# Reshaping a nanobody against NifQ

NifQ is a bacterial protein involved in nitrogen fixation. The site considered here is a group of helices and adjoining loops, offering nonpolar side chains, exposed backbone and several charges.

The target sequence: MSALHLSRPLLNAEQVWLASSHGLPNDRWLARMLASQRFGHSALPDGLGLTPADFEVLLQRHFPGLGQAPGAVLPAASHRRDDCQALEQLLLSHRAGNDPSETWMASILAHGCLGGDHLWYDLGLWSRDDLSALLASNFPALAEQNRFNMKWKKFLYRLLCAGRYCRSPSCQDCIEFSECFGPES

The starting binder, a 123-residue nanobody: ELQLVESGGGLVQAGGSLTVSCAASGFISRISAMGWSRQAPGKERELVAMISRRGRLVYADTVEGRFTISRDNAKNTLYLQMNSLKPEDTAMYYCVAVVFPRDGTRVDYDEYWGQGTQVTVSG

Predicted starting complex, target first:
């Protein structure tokens, strides 16, 4: 699956978020993720996986039209796996360096990688093209390295394991080998 | 409580113009954005235009260039100026207000709706 079937309620929700937005480069992708989360079409935790404090700063930067005061700040509870933190650091080391939202996006993408489906779907984006554009904008070096269109989760995990003896069964043991190493469609 | 009252609907010829308005009252200071949705018979509601507290505008592709949303803050009134009307613009037009909860632990918004005003485009 390379694209989500777009319902009218989902399209309406994107427009609500965009009306509150600042017109920054990541606003469209954030609006889609938040709209999808409203309708349960996302594997991301509440706040897109960010701490309440970081999520509040993201909202103030990208959706200043909200006009709401922040809620109570709760102490962060660490539920992160080692893979999530390592993925976040991998992404941060490849950020474009153009906008602070790249750091939030690294954390959001790392949390999406913990899901069980295609990365764009788990993030609540609407297509693989959405994810490819997001990565080209925020992490251009990674987008260039994946020019053969490997599935994004597999690509990122292979980079994380670079130079190590990875014991996870490769997709070569899977009767659907093209699913594992083919382009996402 | 927040109340939204639409007016100005009616029958208009294709190619014509019409303005609908929405008077807001109640806890209007909590409104983050206001807009117009329409519902044609047998179809889902389509958000056609929205304006944020800061004045940022969003239009559906189906109405861009033809419709203009505006707000009079002194009267707490929202307007939709509809030009170059087509028969496919025939619908019940609803005023909608968006309020984000003050609880920062969950991201969602509440929608408040008026009763609607009918716009019928003949021809």
């Amino acid at each position: 699956m390379s694209a989500l079937h777009l319902s009218r309620p989902l399209l309406n929700a994107e427009q609500v978020w965009l009306a509150s937005s600042h017109g920054l480069p990541n606003d469209r992708w954030l609006a889609r993720m938040l709209a999808s989360q409203r309708f349960g079409h996302s594997a991301l935790p509440d706040g897109l996986g960010l701490t309440p404090a970081d999520f509040e700063v993201l909202l103030q930067r990208h959706f200043p039209g909200l006009g709401q005061a922040p809620g109570a700040v709760l102490p962060a509870a660490s539920h992160r796996r080692d893979d999530c933190q390592a993925l976040e650091q991998l992404l941060l080391s490849h950020r474009a360096g153009n906008d602070p939202s790249e750091t939030w996006m690294a954390s959001i993408l790392a949390h999406g990688c913990l899901g069980g489906d295609h990365l764009w779907y788990d993030l609540g984006l609407w297509s693989r093209d959405d994810l490819s554009a997001l990565l080209a904008s925020n992490f251009p070096a990674l987008a260039e390295q994946n020019r053969f269109n490997m599935k994004w989760k597999k690509f990122l995990y292979r980079l994380l394991c670079a130079g190590r003896y990875c014991r996870s069964p490769s997709c070569q043991d899977c009767i659907e080998f093209s699913e594992c190493f083919g382009p996402e469609s | 409580e927040l109340q939204l009252v639409e007016s100005g609907g009616g029958l208009v010829q294709a190619g014509g113009s019409l303005t609908v308005s929405c008077a807001a009252s109640g806890f209007i200071s909590r409104i983050s954005a206001m807009g117009w949705s329409r519902q044609a018979p047998g179809k889902e509601r389509e958000l056609v235009a929205m304006i944020s507290r800061r004045g940022r505008l969003v239009y559906a592709d189906t109405v861009e260039g033809r419709f203009t949303i505006s707000r009079d803050n002194a009267k707490n009134t929202l307007y939709l100026q509809m030009n170059s009307l087509k028969p496919e613009d025939t619908a019940m037009y609803y005023c909608v207000a968006v309020v984000f909860p003050r609880d920062g632990t969950r991201v969602d918004y509440d929608e408040y709706w008026g009763q609607g005003t009918q716009v019928t485009v003949s021809g």

Residues are numbered sequentially along each chain, without an antibody numbering scheme. Every structure and binding outcome here is computed, and none is measured.

At the start, the nanobody's binding loops, CDR1, CDR2 and CDR3, all touch NifQ, while its framework meets target Arg8, Asn12 and Gln15. Each trial makes one replacement in the best binder so far, the incumbent.

## Arginine 54 to isoleucine

Is predicted binding impaired by changing arginine 54 to isoleucine? Not at all; it's enhanced. Both side chains rest against target Pro64 and Gly65 from CDR2, but a compact hydrocarbon probably suits that uncharged patch better. Elsewhere, binder Glu111 gains a salt bridge to target Arg38, and binder Arg56 loses a hydrogen bond to target Ser21. This variant becomes the incumbent.

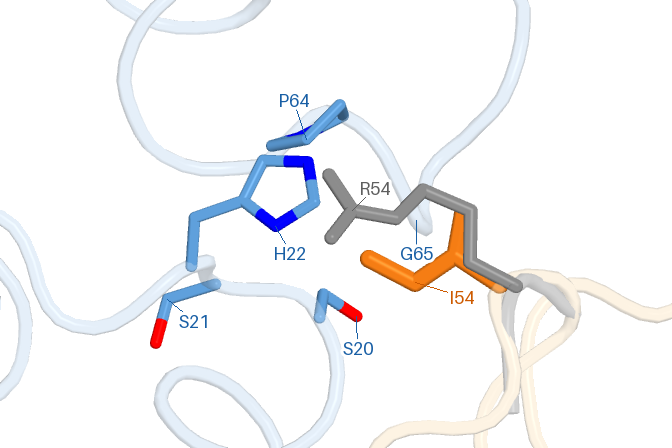
Binder arginine 54 (gray) to isoleucine (orange), with target residues including Pro64 and Gly65 in blue. Throughout, dashed lines are the polar contacts of just the one model drawn; the text goes by what most predictions agree on, which may be fewer bonds.

## Valine 98 to leucine

True or false: the valine 98 to leucine variant is predicted to bind less tightly than the incumbent. True, far less tightly. Either CDR3 residue touches target Val16, so the contacts alone don't explain the drop. Perhaps the longer leucine crowds a close fit. Valine stays.

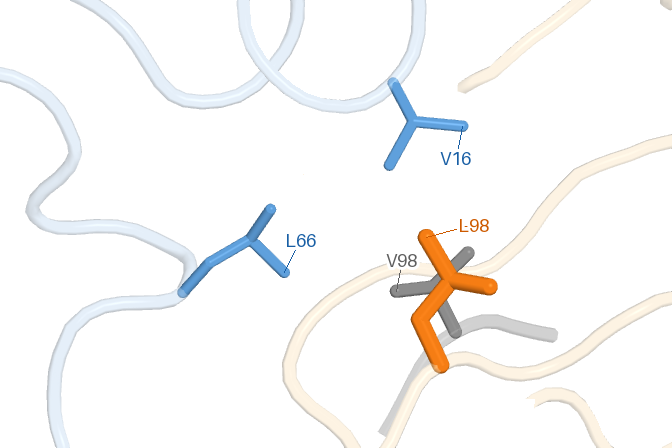
Binder valine 98 to leucine, beside target Val16 and Leu66.

## Arginine 102 to leucine

If we change arginine 102 to leucine, do we lose predicted affinity? No, it is roughly kept. This CDR3 arginine only grazes target Gln68, while leucine settles against target Pro70. The new nonpolar contact brings no clear benefit, and the incumbent stands.

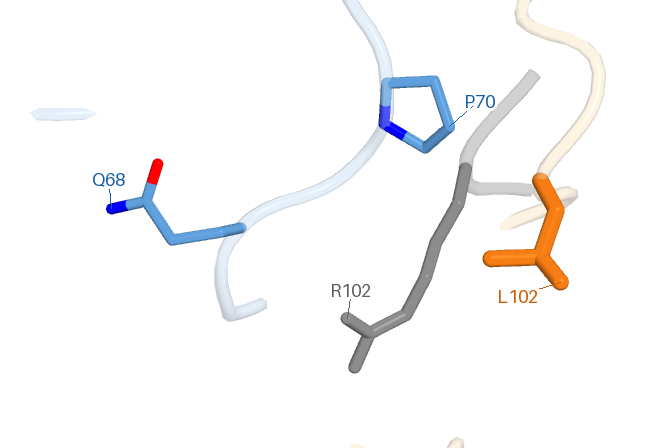
Binder arginine 102 to leucine, with target Gln68 and Pro70.

## Glycine 104 to proline

Is modelled binding impaired by changing glycine 104 to proline? No, it's preserved. Glycine skims target Pro70, Gly71 and Val73, and proline skims Gly71 and Ala72. This lightly engaged part of CDR3 seems to tolerate a stiffer backbone without profiting, so glycine remains.

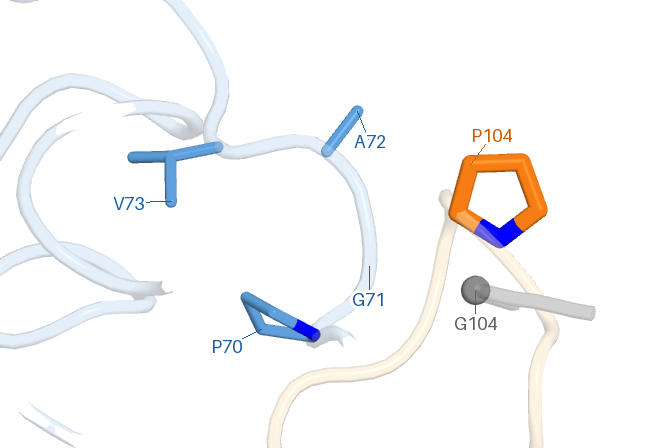
Binder glycine 104 to proline, near target Pro70 through Val73.

## Isoleucine 54 to asparagine

True or false: changing isoleucine 54 to asparagine loosens predicted binding. True, it does. Isoleucine lies against target Pro64 and Gly65, whereas the polar asparagine hardly meets them. Lost packing is the likely cost, and isoleucine stays.

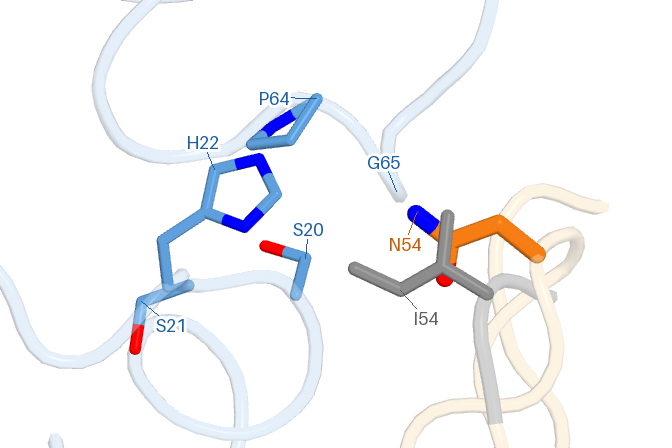
Binder isoleucine 54 to asparagine, beside target Pro64 and Gly65.

## Isoleucine 54 to serine

If we change isoleucine 54 to serine, do we lose affinity? Yes, computed affinity falls. Serine makes no lasting target contact and is probably too short to cover target Pro64 and Gly65 as isoleucine does. The replacement is dropped.

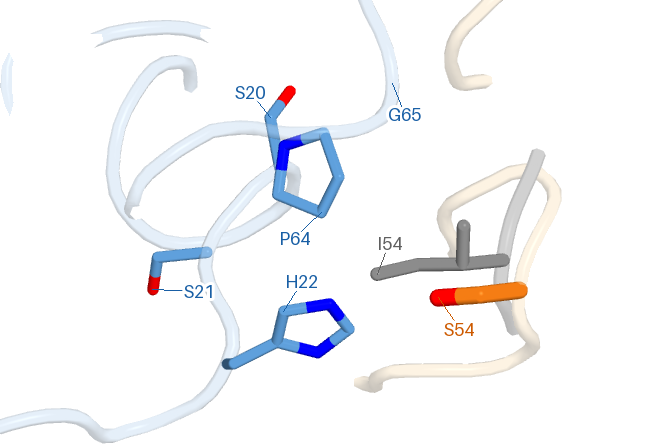
Binder isoleucine 54 to serine, with target His22, Pro64 and Gly65.

## Arginine 56 to tyrosine

Is predicted binding impaired by changing arginine 56 to tyrosine? Yes, it is. In CDR2, arginine hydrogen-bonds to the backbone of target Leu18 and Ser21 and leans on Ala19 and Ser21. Tyrosine instead lies along target Ser20 through His22, bonding to His22, while binder Ser52 loses its bond to the target Ala19 backbone. The new contacts apparently fail to repay the lost backbone bonds, so arginine remains.

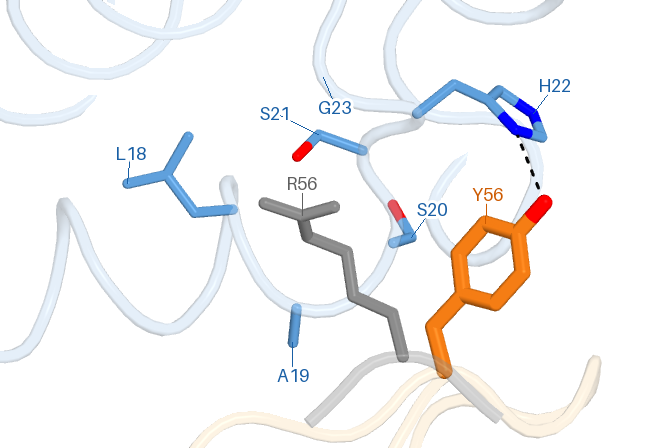
Binder arginine 56 to tyrosine, along target Leu18 through Gly23.

## Isoleucine 54 to glutamine

True or false: the isoleucine 54 to glutamine variant is expected to bind less tightly than the incumbent. True. Glutamine keeps the contact with target Pro64 and Gly65 and adds a hydrogen bond to the Pro64 backbone. That bond may not cover the cost of stripping water from an amide. The incumbent holds.

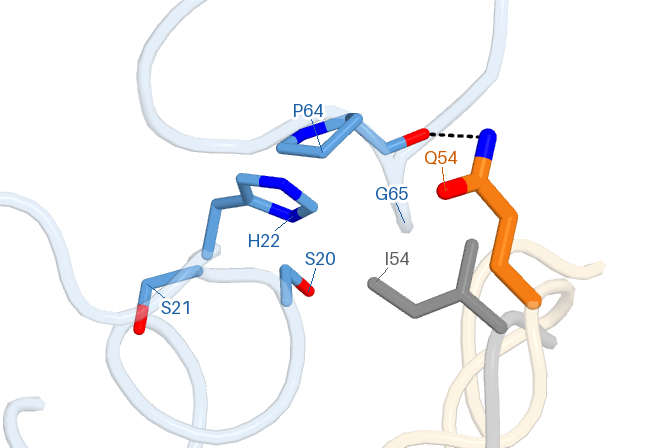
Binder isoleucine 54 to glutamine, beside target Pro64 and Gly65.

## Valine 58 to asparagine

If we change valine 58 to asparagine, do we lose predicted affinity? Yes, it falls. This CDR2 valine sits against target Gln15 and Ala19. Asparagine keeps Ala19 but trades the Gln15 packing for a bond to its backbone, and binder Arg56 comes away from target Ala19. Nonpolar contact seems more useful here, and valine is retained.

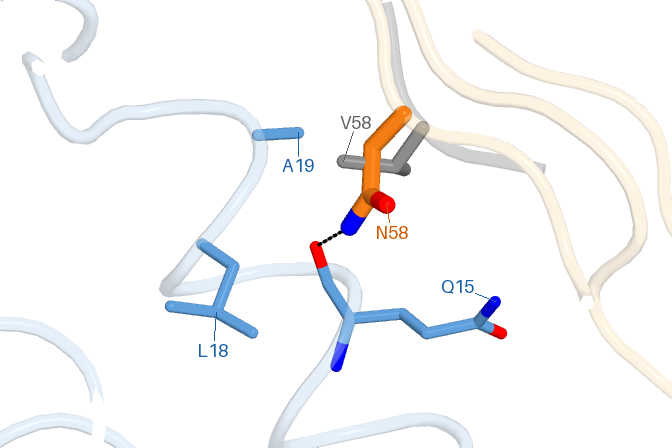
Binder valine 58 to asparagine, with target Gln15, Leu18 and Ala19.

## Isoleucine 54 to tyrosine

Is computed binding impaired by changing isoleucine 54 to tyrosine? Yes, it's weakened. Tyrosine still meets target Pro64 and Gly65, but the salt bridge from binder Glu111 to target Arg38 disappears. The bulky ring may alter how the nanobody sits. Isoleucine stays.

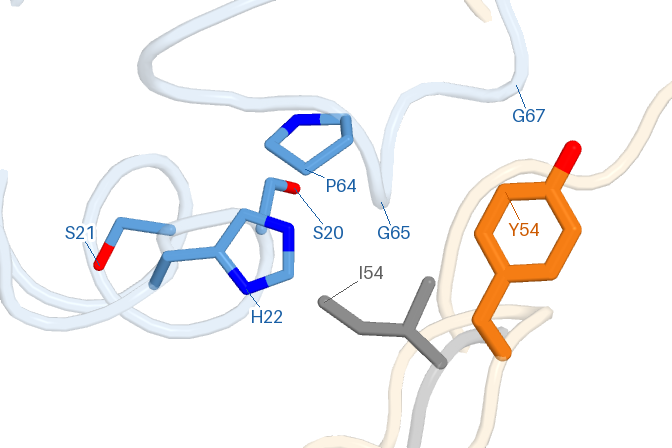
Binder isoleucine 54 to tyrosine, near target Pro64, Gly65 and Gly67.

## Isoleucine 28 to threonine

True or false: changing isoleucine 28 to threonine weakens predicted binding. False; binding is roughly equal. Neither CDR1 residue holds a contact with NifQ, which probably explains the tolerance. Binder Arg56 loses its hold on target Ser21 without evident cost. The incumbent is unchanged.

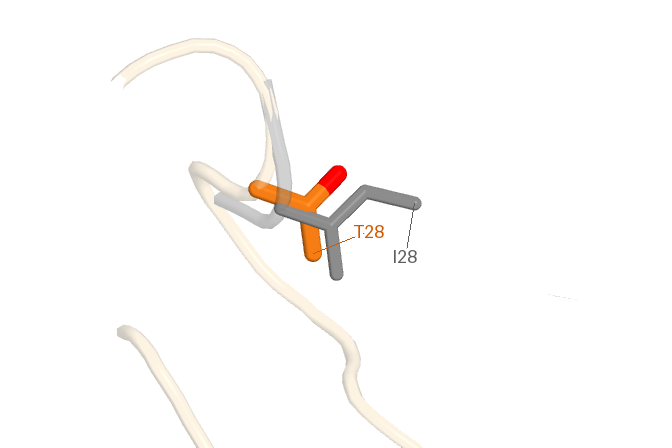
Binder isoleucine 28 to threonine, with no target residue near enough to draw.

## Isoleucine 54 to glycine

If we change isoleucine 54 to glycine, do we lose affinity? Yes, modelled affinity drops. Without a side chain, the packing against target Pro64 and Gly65 dwindles to a faint touch on Gly65. This suggests that isoleucine contributes something beyond removing the original arginine, and it is kept.

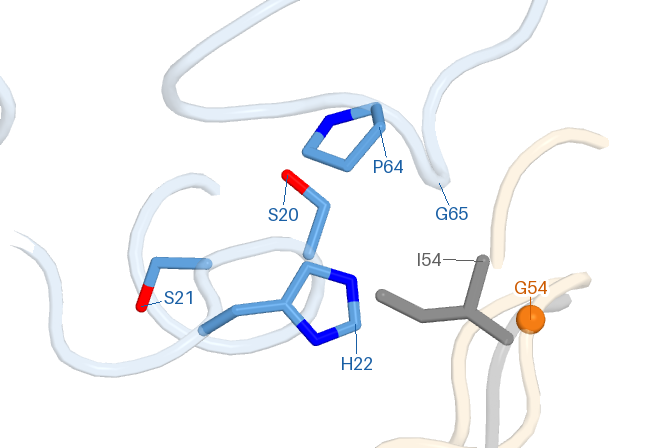
Binder isoleucine 54 to glycine, beside target Pro64 and Gly65.

## Serine 32 to leucine

Is predicted binding impaired by changing serine 32 to leucine? Yes, severely. This CDR1 serine touches target Leu66 and hydrogen-bonds to its backbone, a bond leucine's side chain cannot make. The variant cannot be placed reliably on NifQ, so blaming that bond is only an inference. The replacement is discarded.

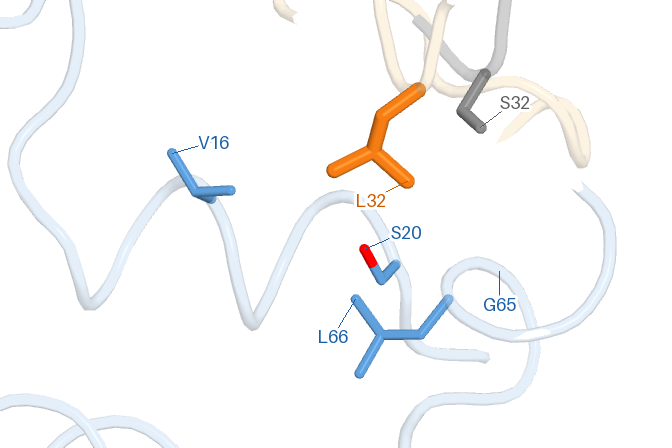
Binder serine 32 to leucine, with target Val16, Ser20, Gly65 and Leu66.

## Tyrosine 109 to glutamine

True or false: the tyrosine 109 to glutamine variant is predicted to bind less tightly. True, by a wide margin. In CDR3, tyrosine nestles against target Val16, Trp17 and Arg38, and its backbone hydrogen-bonds to Arg38. Glutamine yields no dependable bound arrangement, plausibly because it lacks the ring's broad surface. Tyrosine remains.

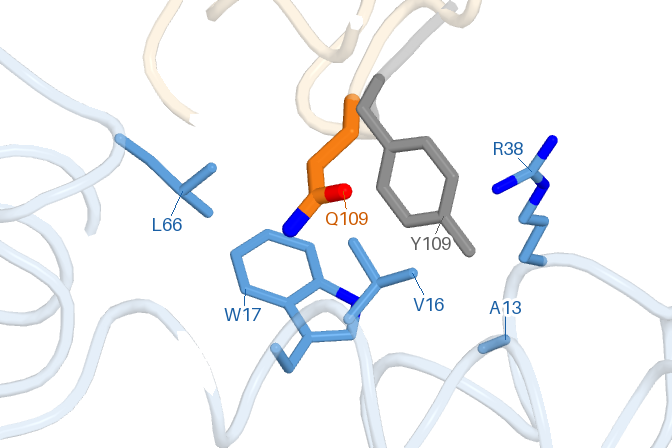
Binder tyrosine 109 to glutamine, near target Val16, Trp17 and Arg38.

## Threonine 105 to isoleucine

If we change threonine 105 to isoleucine, do we lose predicted affinity? No, we gain it. Threonine only brushes target Val73, whereas isoleucine rests on target Asp46, Gly47 and Pro52. Binder Arg106 gains a salt bridge to target Asp46, and binder Tyr109 a hydrogen bond to target Arg38.

Some contacts are lost: binder Ser32 and Tyr109 stop packing against target Leu66 and Trp17, respectively, and binder Arg56 releases the target Ser21 backbone. On balance, the larger nonpolar side chain seems to seat CDR3 better. This variant becomes the incumbent.

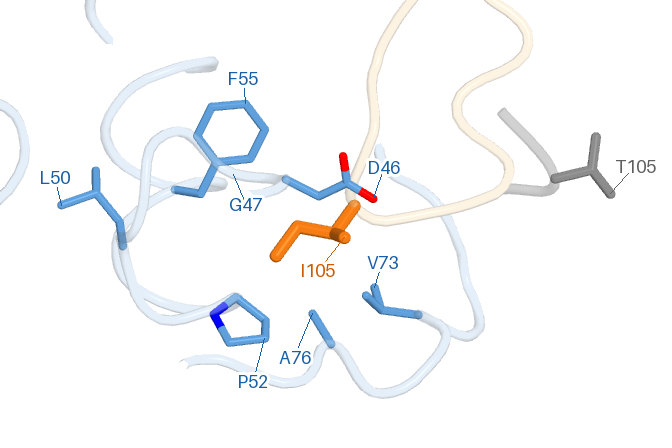
Binder threonine 105 to isoleucine, with the old binder overlaid on the new pose near target Asp46, Gly47, Pro52 and Val73.

## Arginine 102 to leucine, alongside Ile105

Is modelled binding impaired by changing arginine 102 to leucine in this incumbent? No, it's preserved. Arginine now forms a salt bridge with target Glu56 and lies against Pro70, while leucine merely grazes target Gln68 through Pro70. Binder Arg106 switches its salt bridge from target Asp46 to Glu56, which may compensate. Arg102 stays.

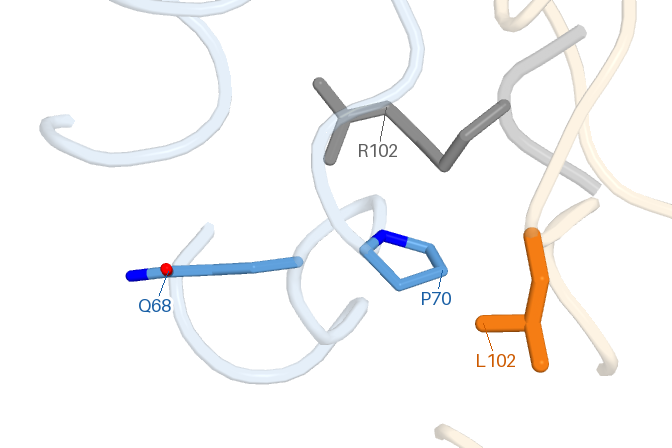
Binder arginine 102 to leucine, with the old binder overlaid on the new pose near target Gln68 and Pro70.

## Isoleucine 105 to valine

True or false: changing isoleucine 105 to valine loosens computed binding. False; it is about equal. Valine keeps target Pro52 and meets Phe55 in place of Asp46 and Gly47. Either branched hydrocarbon appears to suit this surface, and the incumbent keeps isoleucine.

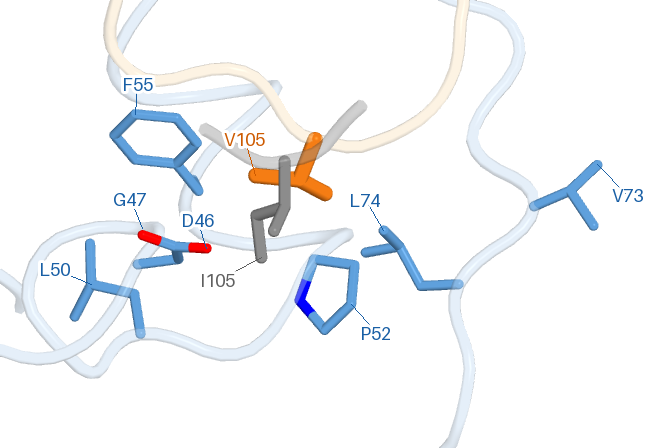
Binder isoleucine 105 to valine, with target Asp46, Gly47, Pro52 and Phe55.

## Serine 32 to asparagine

If we change serine 32 to asparagine, do we lose affinity? No, predicted affinity rises. Serine hydrogen-bonds to the backbone of target Leu66, and asparagine reaches that of Gly65 as well. The backbone of binder Tyr59 also gains a bond to target Gln15. Since asparagine and leucine are similar in shape, hydrogen bonding probably separates their outcomes. Asparagine is carried forward.

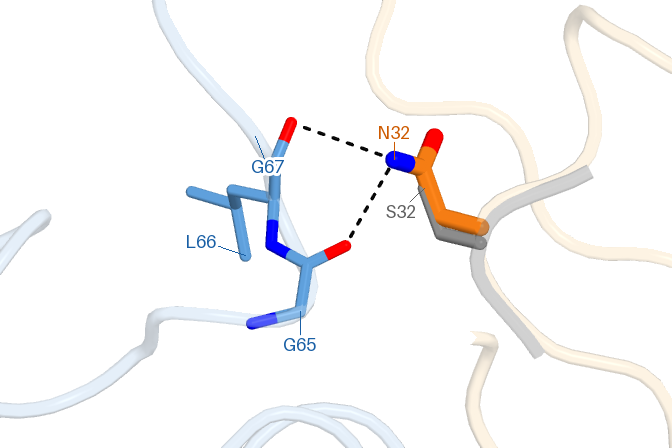
Binder serine 32 to asparagine, beside target Gly65, Leu66 and Gly67.

## The resulting nanobody

The best design combines arginine 54 to isoleucine, threonine 105 to isoleucine and serine 32 to asparagine. It is predicted to bind far better than the starting nanobody, with a confidently modelled interface.

Its sequence: ELQLVESGGGLVQAGGSLTVSCAASGFISRINAMGWSRQAPGKERELVAMISRIGRLVYADTVEGRFTISRDNAKNTLYLQMNSLKPEDTAMYYCVAVVFPRDGIRVDYDEYWGQGTQVTVSG

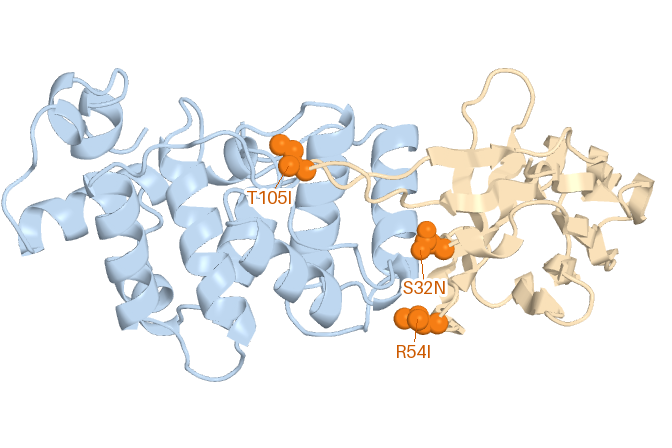
The whole final complex, with NifQ pale blue, the nanobody pale orange and the changed side chains as orange spheres.

## What NifQ wants from a binder

Around target Val16, the predictions favor an aromatic ring at binder position 109 and a compact valine at 98. Binder Phe100 and Val107 cover target Trp17, and binder Asp108 and Glu111 pair with target Arg38, though no trial tests those positions.

Along target Pro64 to Leu66, they favor a branched hydrocarbon at binder position 54 and a side chain that can bond to backbone at 32, with asparagine the best tried. Near target Ala19, binder Arg56 and Val58 are preferred to tyrosine and asparagine, respectively. Binder position 105 does well with isoleucine or valine, although its partners shift, ending with target Pro75. Binder positions 28, 102 and 104 tolerate the replacements tried.

The largest predicted losses come from leucine at binder position 32 or 98 and glutamine at 109. Polar, tiny or bulky aromatic residues at 54 are also best avoided. A new hydrogen bond does not guarantee improvement: here it is favored where it extends an existing polar contact, and disfavored where it comes at the expense of a well-placed hydrocarbon.